# Refining a nanobody against ectoine dioxygenase

The target is ectoine dioxygenase from Pseudomonadota, and the binder is a 122-residue nanobody. Every structure here is a prediction, and every binding outcome is computed from the interface rather than measured.

Target sequence: MDAISTAVAAFERDGYYIARSLFSTEEVSALVELIDRSLSPALAPVEFEADVHYPGAPSSKSAPGGSTPRRLLHAFGRDSLFQQVGRHPQIVATLKALMNTDAVRLSQNHHNCVMTKHPGFSSVTSWHQDIRYWRFDRRELVSTWLALGPENAHNGGLLVIPGSHTLDFEPGQFDAALFLRTDLPANEALLAKVVSVDLKAGDMLFFHSRTLHAAGQNDSSVIKRSLVYTYRADDNQPIPETRSAVYEDIPVS

Starting nanobody: EVQLQASGGGFVQPGGSLRLSCAASGSLRLIVVVGWFRQAPGKEREFVSAINLDDEDLSYYADSVKGRFTISRDNSKNTVYLQMNSLRAEDTATYYCAPLDGGIDGDSYDYWGQGTQVTVSS

Predicted structure:
Amino acid sequence: MDAISTAVAAFERDGYYIARSLFSTEEVSALVELIDRSLSPALAPVEFEADVHYPGAPSSKSAPGGSTPRRLLHAFGRDSLFQQVGRHPQIVATLKALMNTDAVRLSQNHHNCVMTKHPGFSSVTSWHQDIRYWRFDRRELVSTWLALGPENAHNGGLLVIPGSHTLDFEPGQFDAALFLRTDLPANEALLAKVVSVDLKAGDMLFFHSRTLHAAGQNDSSVIKRSLVYTYRADDNQPIPETRSAVYEDIPVS
Amino acid sequence: EVQLQASGGGFVQPGGSLRLSCAASGSLRLIVVVGWFRQAPGKEREFVSAINLDDEDLSYYADSVKGRFTISRDNSKNTVYLQMNSLRAEDTATYYCAPLDGGIDGDSYDYWGQGTQVTVSS
Repeated sequence: MDAISTAVAAFERDGYYIARSLFSTEEVSALVELIDRSLSPALAPVEFEADVHYPGAPSSKSAPGGSTPRRLLHAFGRDSLFQQVGRHPQIVATLKALMNTDAVRLSQNHHNCVMTKHPGFSSVTSWHQDIRYWRFDRRELVSTWLALGPENAHNGGLLVIPGSHTLDFEPGQFDAALFLRTDLPANEALLAKVVSVDLKAGDMLFFHSRTLHAAGQNDSSVIKRSLVYTYRADDNQPIPETRSAVYEDIPVS
Repeated sequence: EVQLQASGGGFVQPGGSLRLSCAASGSLRLIVVVGWFRQAPGKEREFVSAINLDDEDLSYYADSVKGRFTISRDNSKNTVYLQMNSLRAEDTATYYCAPLDGGIDGDSYDYWGQGTQVTVSS
């Protein structure tokens, strides 16, 4: 009760909220074991670091580090344990409050993945808003980011700009890949407000689809693993025939 | 899975024009941004132009091509076009088209596919 009211207040103010210790050490360990079996060998469908054109990414799959997994795709359908996370009663209750809805759906088309950052071969994800890549009736979606180990600026944890979910932008503030341009004075003022999202294993970040965020490389010696889902209110429909409407969304409430 | 295929290259004299096509194997609405890139022998691949396929069709251009190149789309043909005018020798390259949302919006592709050769020579 107090936790949900706290979540709503933080989310409205900042565009994100952190639920601490939502998952136990045992639950995290089970997820990590499942993920590691899917990383070695990499079980399809997998995105590799060479598949993206981000700073620090290997130039091809044959280059050093080119077969480094970046994301295990379609996480929800891979295992009942991933489904239990996506349907978790505490998560669903929080999402209902954050989106002011009684009916929540999990998107199979956006995120729905395990994100990995491998030491030595991880890429930079530049500043962006997820909603700019998505096609829905409304721009209010919530993503859940479950940390399966420590996350901080050193190992490629998320950086966010609090309150950025309330801002409107001129088209020229983003580049062709829809990343925020860092060479404009208006954008420099935003970047001055950056905070690091520091998480421990079992913490869950909830963040708004309009929240500006980025992530650096993993400069630590340990793989960083995160389970990431995106959710919508039932009446916030994906636009037909777009990428947001390819796979049917999962009712979770 | 939607694949993009570039075509329409050829030999053209300086000052001439050429229109490249980027045909999608399915609906263009499945793609968020289509980008054009080019690579001359011995050089790194460079950005040329992109179009955001939302309601506004917002277009982007590298400084080297602004005012000479125009990107557009035709949903009925599931094709993005690059109209190249006032061509110069330095525009000689293999041209590629690809989805530009690389990993942000979900699945990744091997989207560098086959390119189309543009040769600008007197």

Numbering runs sequentially along each chain, not by an antibody scheme. Residues belong to the nanobody unless identified as the target's.

The starting design engages all three binding loops. CDR1 rests on target Y133, L178, E241 and T242, while CDR2 hydrogen-bonds to target R135. CDR3 spreads across target E47, Y54, R71, Y133 and R243, and framework residues F47 and Y60 lie against target A176.

1. The first candidate combines N52E, I104L and D110S. In the starting design, N52 in CDR2 hydrogen-bonds to target R135. In CDR3, I104 sits among target Y54, H128, Y133 and F179, and D110 has no lasting partner. With these replacements, the predicted complex is tighter, and this becomes the best design so far. The pose shifts: E52 forms a salt bridge with target R132, D54 forms another with target R135, L104's backbone bonds to target R71, and S110 grazes target D51. Pairing acids with arginines plausibly helps, though no replacement can be credited alone.

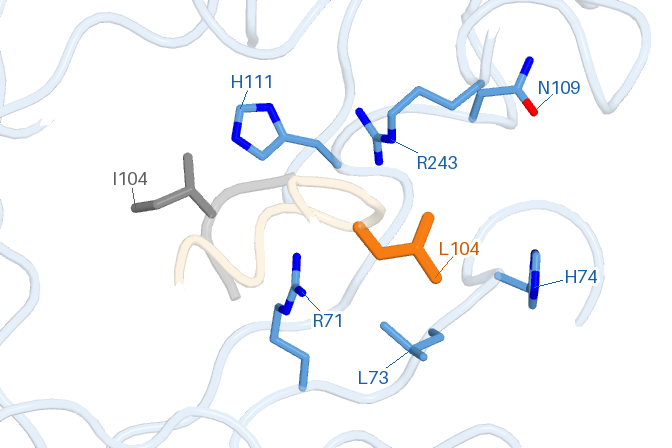
I104L near target R71, H111 and R243, with the old side chain gray, the new one orange and target residues blue. These views use one predicted model apiece and draw its polar contacts as dashes; the discussion ignores those that don't recur across predictions.

2. Next come R29F and L30F in CDR1, with E52A. R29 and E52 form salt bridges with target E241 and R132 respectively, and L30 leans on target T242. The modelled grip loosens sharply, and the candidate is set aside. No reliable pose emerges, but removing two charge pairs is a likely cause.

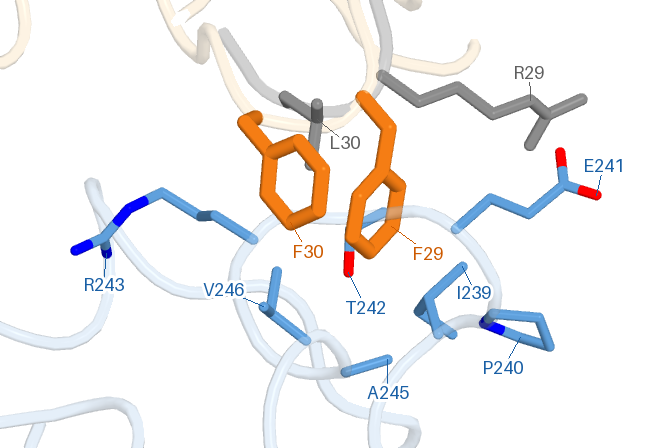
L30F and R29F, overlaid on the earlier pose near target E241 and T242.

3. L100D and Y109T alter CDR3. L100 lies against target Y133, A177 and L178, while Y109 covers target A176 and A177 and hydrogen-bonds to the former's backbone. This binder is predicted to be a far weaker hit than the best design so far. Its placement is uncertain; smaller, polar side chains probably suit this nonpolar patch poorly.

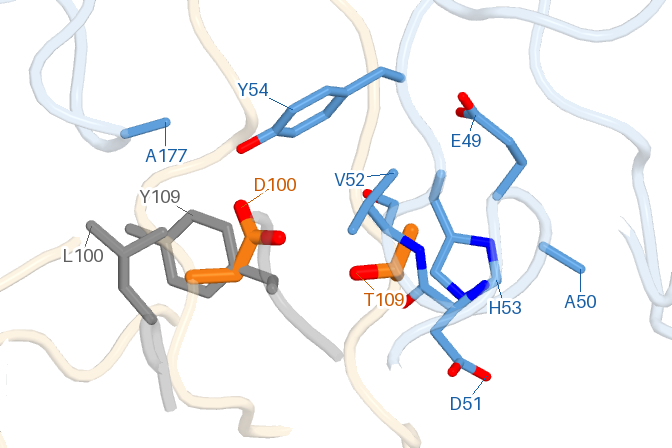
Y109T and L100D, overlaid on the earlier pose near target V52, Y54 and A177.

4. G102R, G103D and L104Y change a CDR3 stretch that binds through its backbone, the glycines to target R243 and L104 to target R71. Against the best design so far, computed binding is judged worse. R102 meets target Y54 and D103 pairs with target R243, but Y104 finds no stable partner. Lost contacts elsewhere, including D54's salt bridge and some of L100's packing, may outweigh the gains.

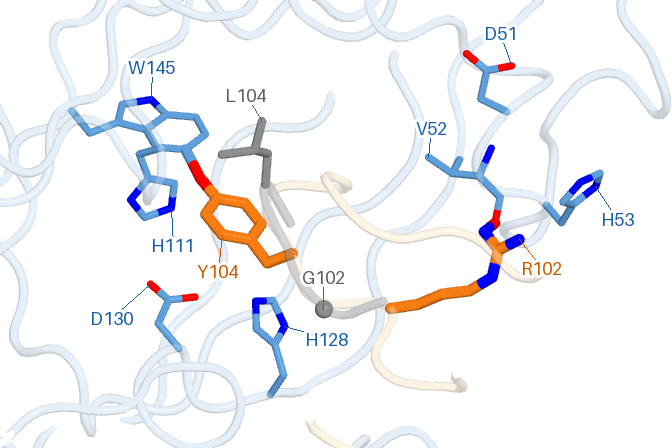
L104Y and G102R, with target D51, H53, H111 and H128.

5. This candidate carries V32W, L104T and D105S. V32 in CDR1 rests on target Y133, and L104's backbone bonds to target R71. D105 engages target R71 and H111 but lies near the like-charged target D130. The variant is expected to be much the weaker binder. With no dependable pose the cause is unclear, although tryptophan may be too bulky for valine's place.

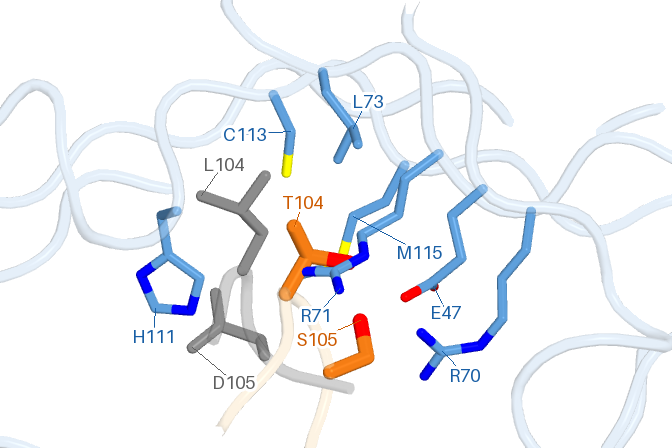
D105S and L104T, overlaid on the earlier pose near target E47, R71 and H111.

6. A50S in CDR2 joins G102P and G106S. A50 and G106 only brush target A176 and Y54 respectively, while G102's backbone bonds to target R243. The predicted effect is a large reduction in binding. S50 remains marginal, P102's backbone bonds to target Y54, and S106 bonds to target R243. However, D54, Y60 and L100 lose contacts, perhaps because replacing glycines restricts the loop's shape.

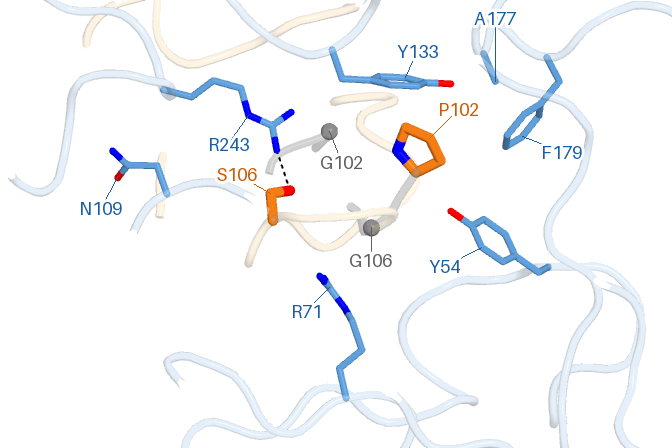
G106S and G102P, with target Y54, Y133 and R243.

7. V32Y alone replaces the valine lying against target Y133. When it is introduced, the modelled complex is far weaker, and no convincing pose is found. The position seems to need a compact side chain, which would also fit the tryptophan result.

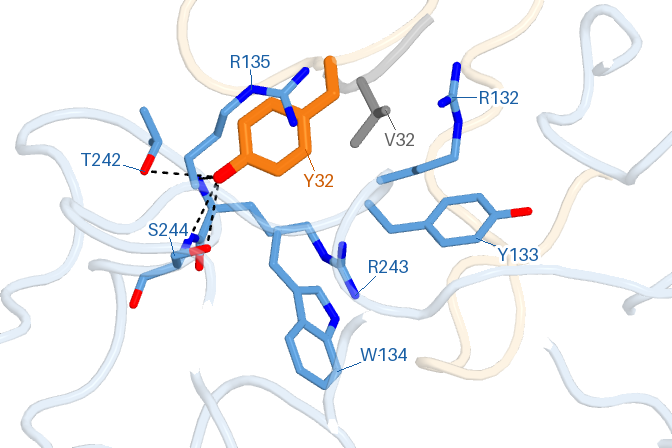
V32Y, with target Y133, W134 and R135.

8. R29I, V32Q and G102Q replace residues touching target E241, Y133 and R243 respectively. The predicted grip loosens greatly, and the nanobody cannot be reliably placed. Losing R29's charge, putting a longer polar group at position 32 and restricting the CDR3 backbone could each contribute.

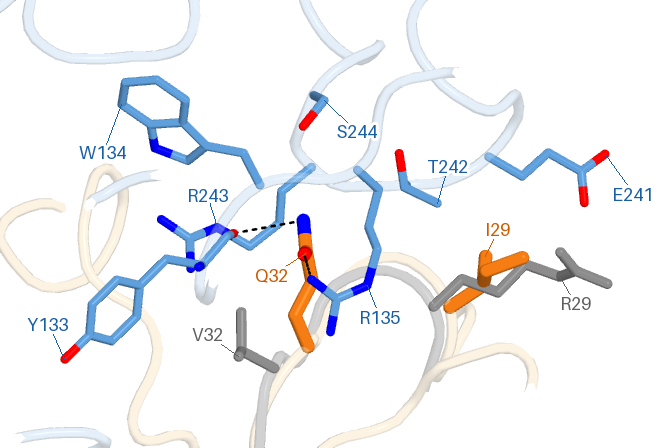
V32Q and R29I, with target Y133, E241 and R243.

9. V33I adds one carbon to a CDR1 side chain that meets target L178. The result is a much weaker predicted hit than the best design so far. I33 reaches target A177 as well as L178, but G102 loses its bond to target R243 and D107 leaves target Y133. Extra bulk may nudge CDR3, though the contacts hardly explain so large a loss.

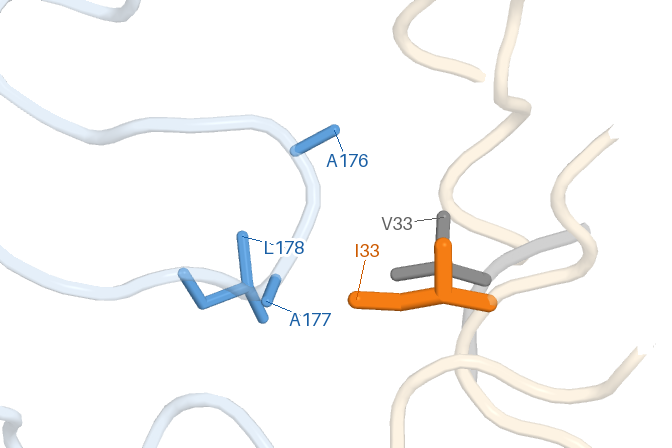
V33I beside target A176, A177 and L178.

10. L30D puts an acid where leucine rests on target T242. Its computed binding is judged far worse. D30 merely skims target E241, T242 and R243, and several CDR3 contacts disappear. A short, charged side chain probably gives up nonpolar packing and may be repelled by target E241.

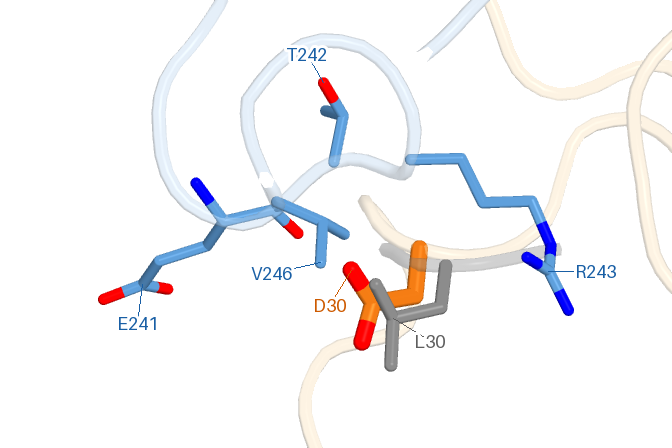
L30D beside target E241, T242, R243 and V246.

11. L30M and D107G come together. L30 touches target T242, while D107 in CDR3 lies on target Y133 and bonds through its backbone to target Y54. The variant is predicted to be the stronger binder and becomes the best design so far. M30 extends across target E241, T242, R243 and V246, and G107 keeps the backbone bond. Flexible methionine seems to fit this surface well, though removing the aspartate may also help.

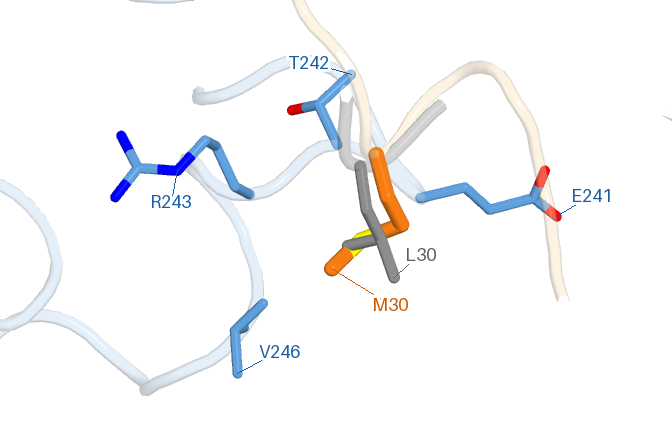
L30M beside target E241, T242, R243 and V246.

12. G106M accompanies Y109L. G106 lightly touches target Y54 and Y133, while Y109 bonds to the backbone of target A176 and covers target A177. The modelled effect is a reduction in binding. M106 reaches target R71 and N109, but L109 makes no persistent contact, suggesting that tyrosine's ring and hydroxyl matter.

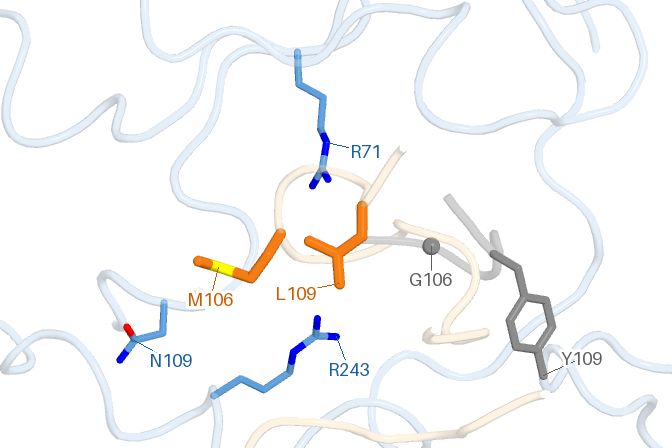
G106M and Y109L, with target R71, N109 and R243.

13. E52N is paired with G106L. E52 holds target R132 and L178, whereas G106 makes only glancing contact. With both replacements, the predicted complex is far weaker. In a shifted pose, L106 meets target V246 and Y247, N52 lacks the salt bridge, and L53 loses its backbone bond to target R135. The lost charge, the bulkier loop or both could be responsible.

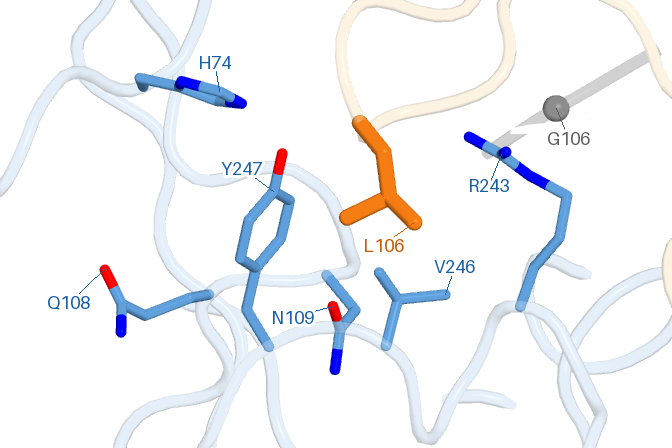
G106L, with target R243, V246 and Y247.

14. V33T and E52F change two neighbours of target L178, of which E52 also pairs with target R132. The computed grip loosens markedly. T33 only grazes target A176 and L178, while F52 lies against target R132, R135 and L178. That packing may not make up for the salt bridge, and polar threonine probably suits the leucine less well.

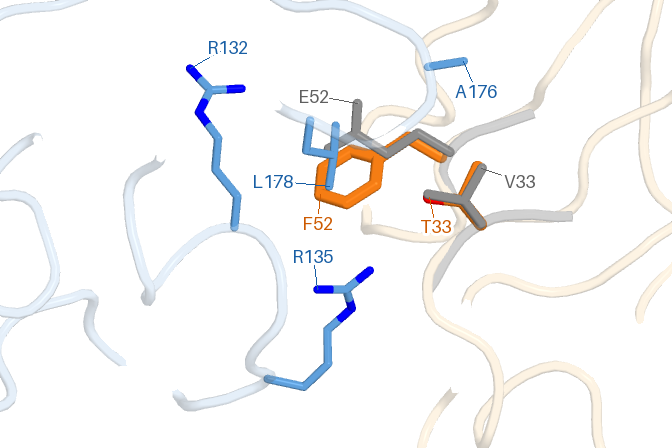
E52F and V33T, with target R132, R135 and L178.

15. D105G removes a CDR3 side chain that now forms a salt bridge with target R243. This binder is a stronger predicted hit than the best design so far and is kept. G105's backbone hydrogen-bonds to target E47 and Y54, and L104 settles against target D51. Glycine probably lets the loop approach this acidic patch without aspartate's repulsion.

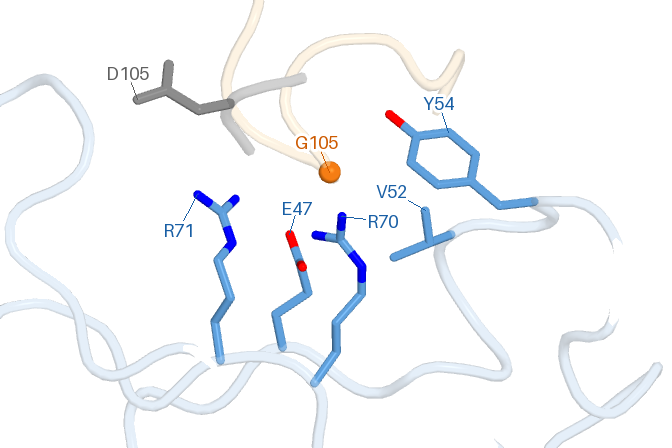
D105G, with target E47, Y54 and R71.

The overall best design carries L30M, N52E, I104L, D105G, D107G and D110S. It is predicted to bind far better than the starting design, with a confidently modelled interface.

Final nanobody: EVQLQASGGGFVQPGGSLRLSCAASGSLRMIVVVGWFRQAPGKEREFVSAIELDDEDLSYYADSVKGRFTISRDNSKNTVYLQMNSLRAEDTATYYCAPLDGGLGGGSYSYWGQGTQVTVSS

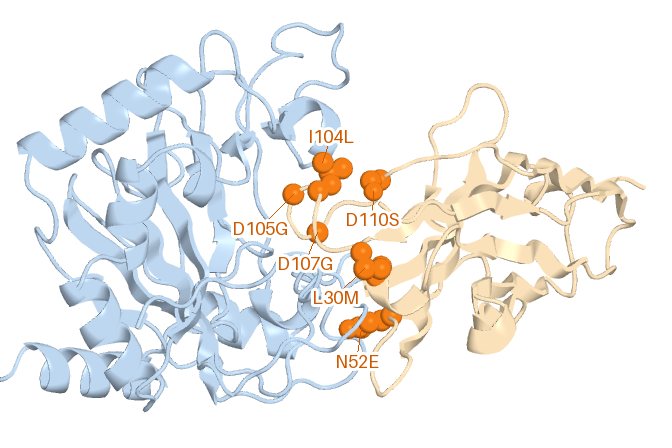
The final complex, with the target pale blue, the nanobody pale orange and side chains that differ from the start as orange spheres.

Against this target, the predictions favor complementary charges and closely fitted nonpolar contacts. R29 pairs with target E241 and E52 with target R132, although neither position is tested alone. Position 30 favors a flexible nonpolar side chain reaching target V246. Small valines suit positions 32 and 33, against target Y133 and L178, while F47, Y60, L100 and Y109 cover the patch around target A176 and A177.

In CDR3, the predictions favor glycines at 102, 103, 105 and 107, whose backbones bond to target E47, Y54, R71 and R243. They most directly disfavor extra bulk at 32 or 33 and aspartate at 30 or 105. Less certainly, because these replacements come in combinations, they also argue against replacing G102 or G106, or giving up L100 or Y109.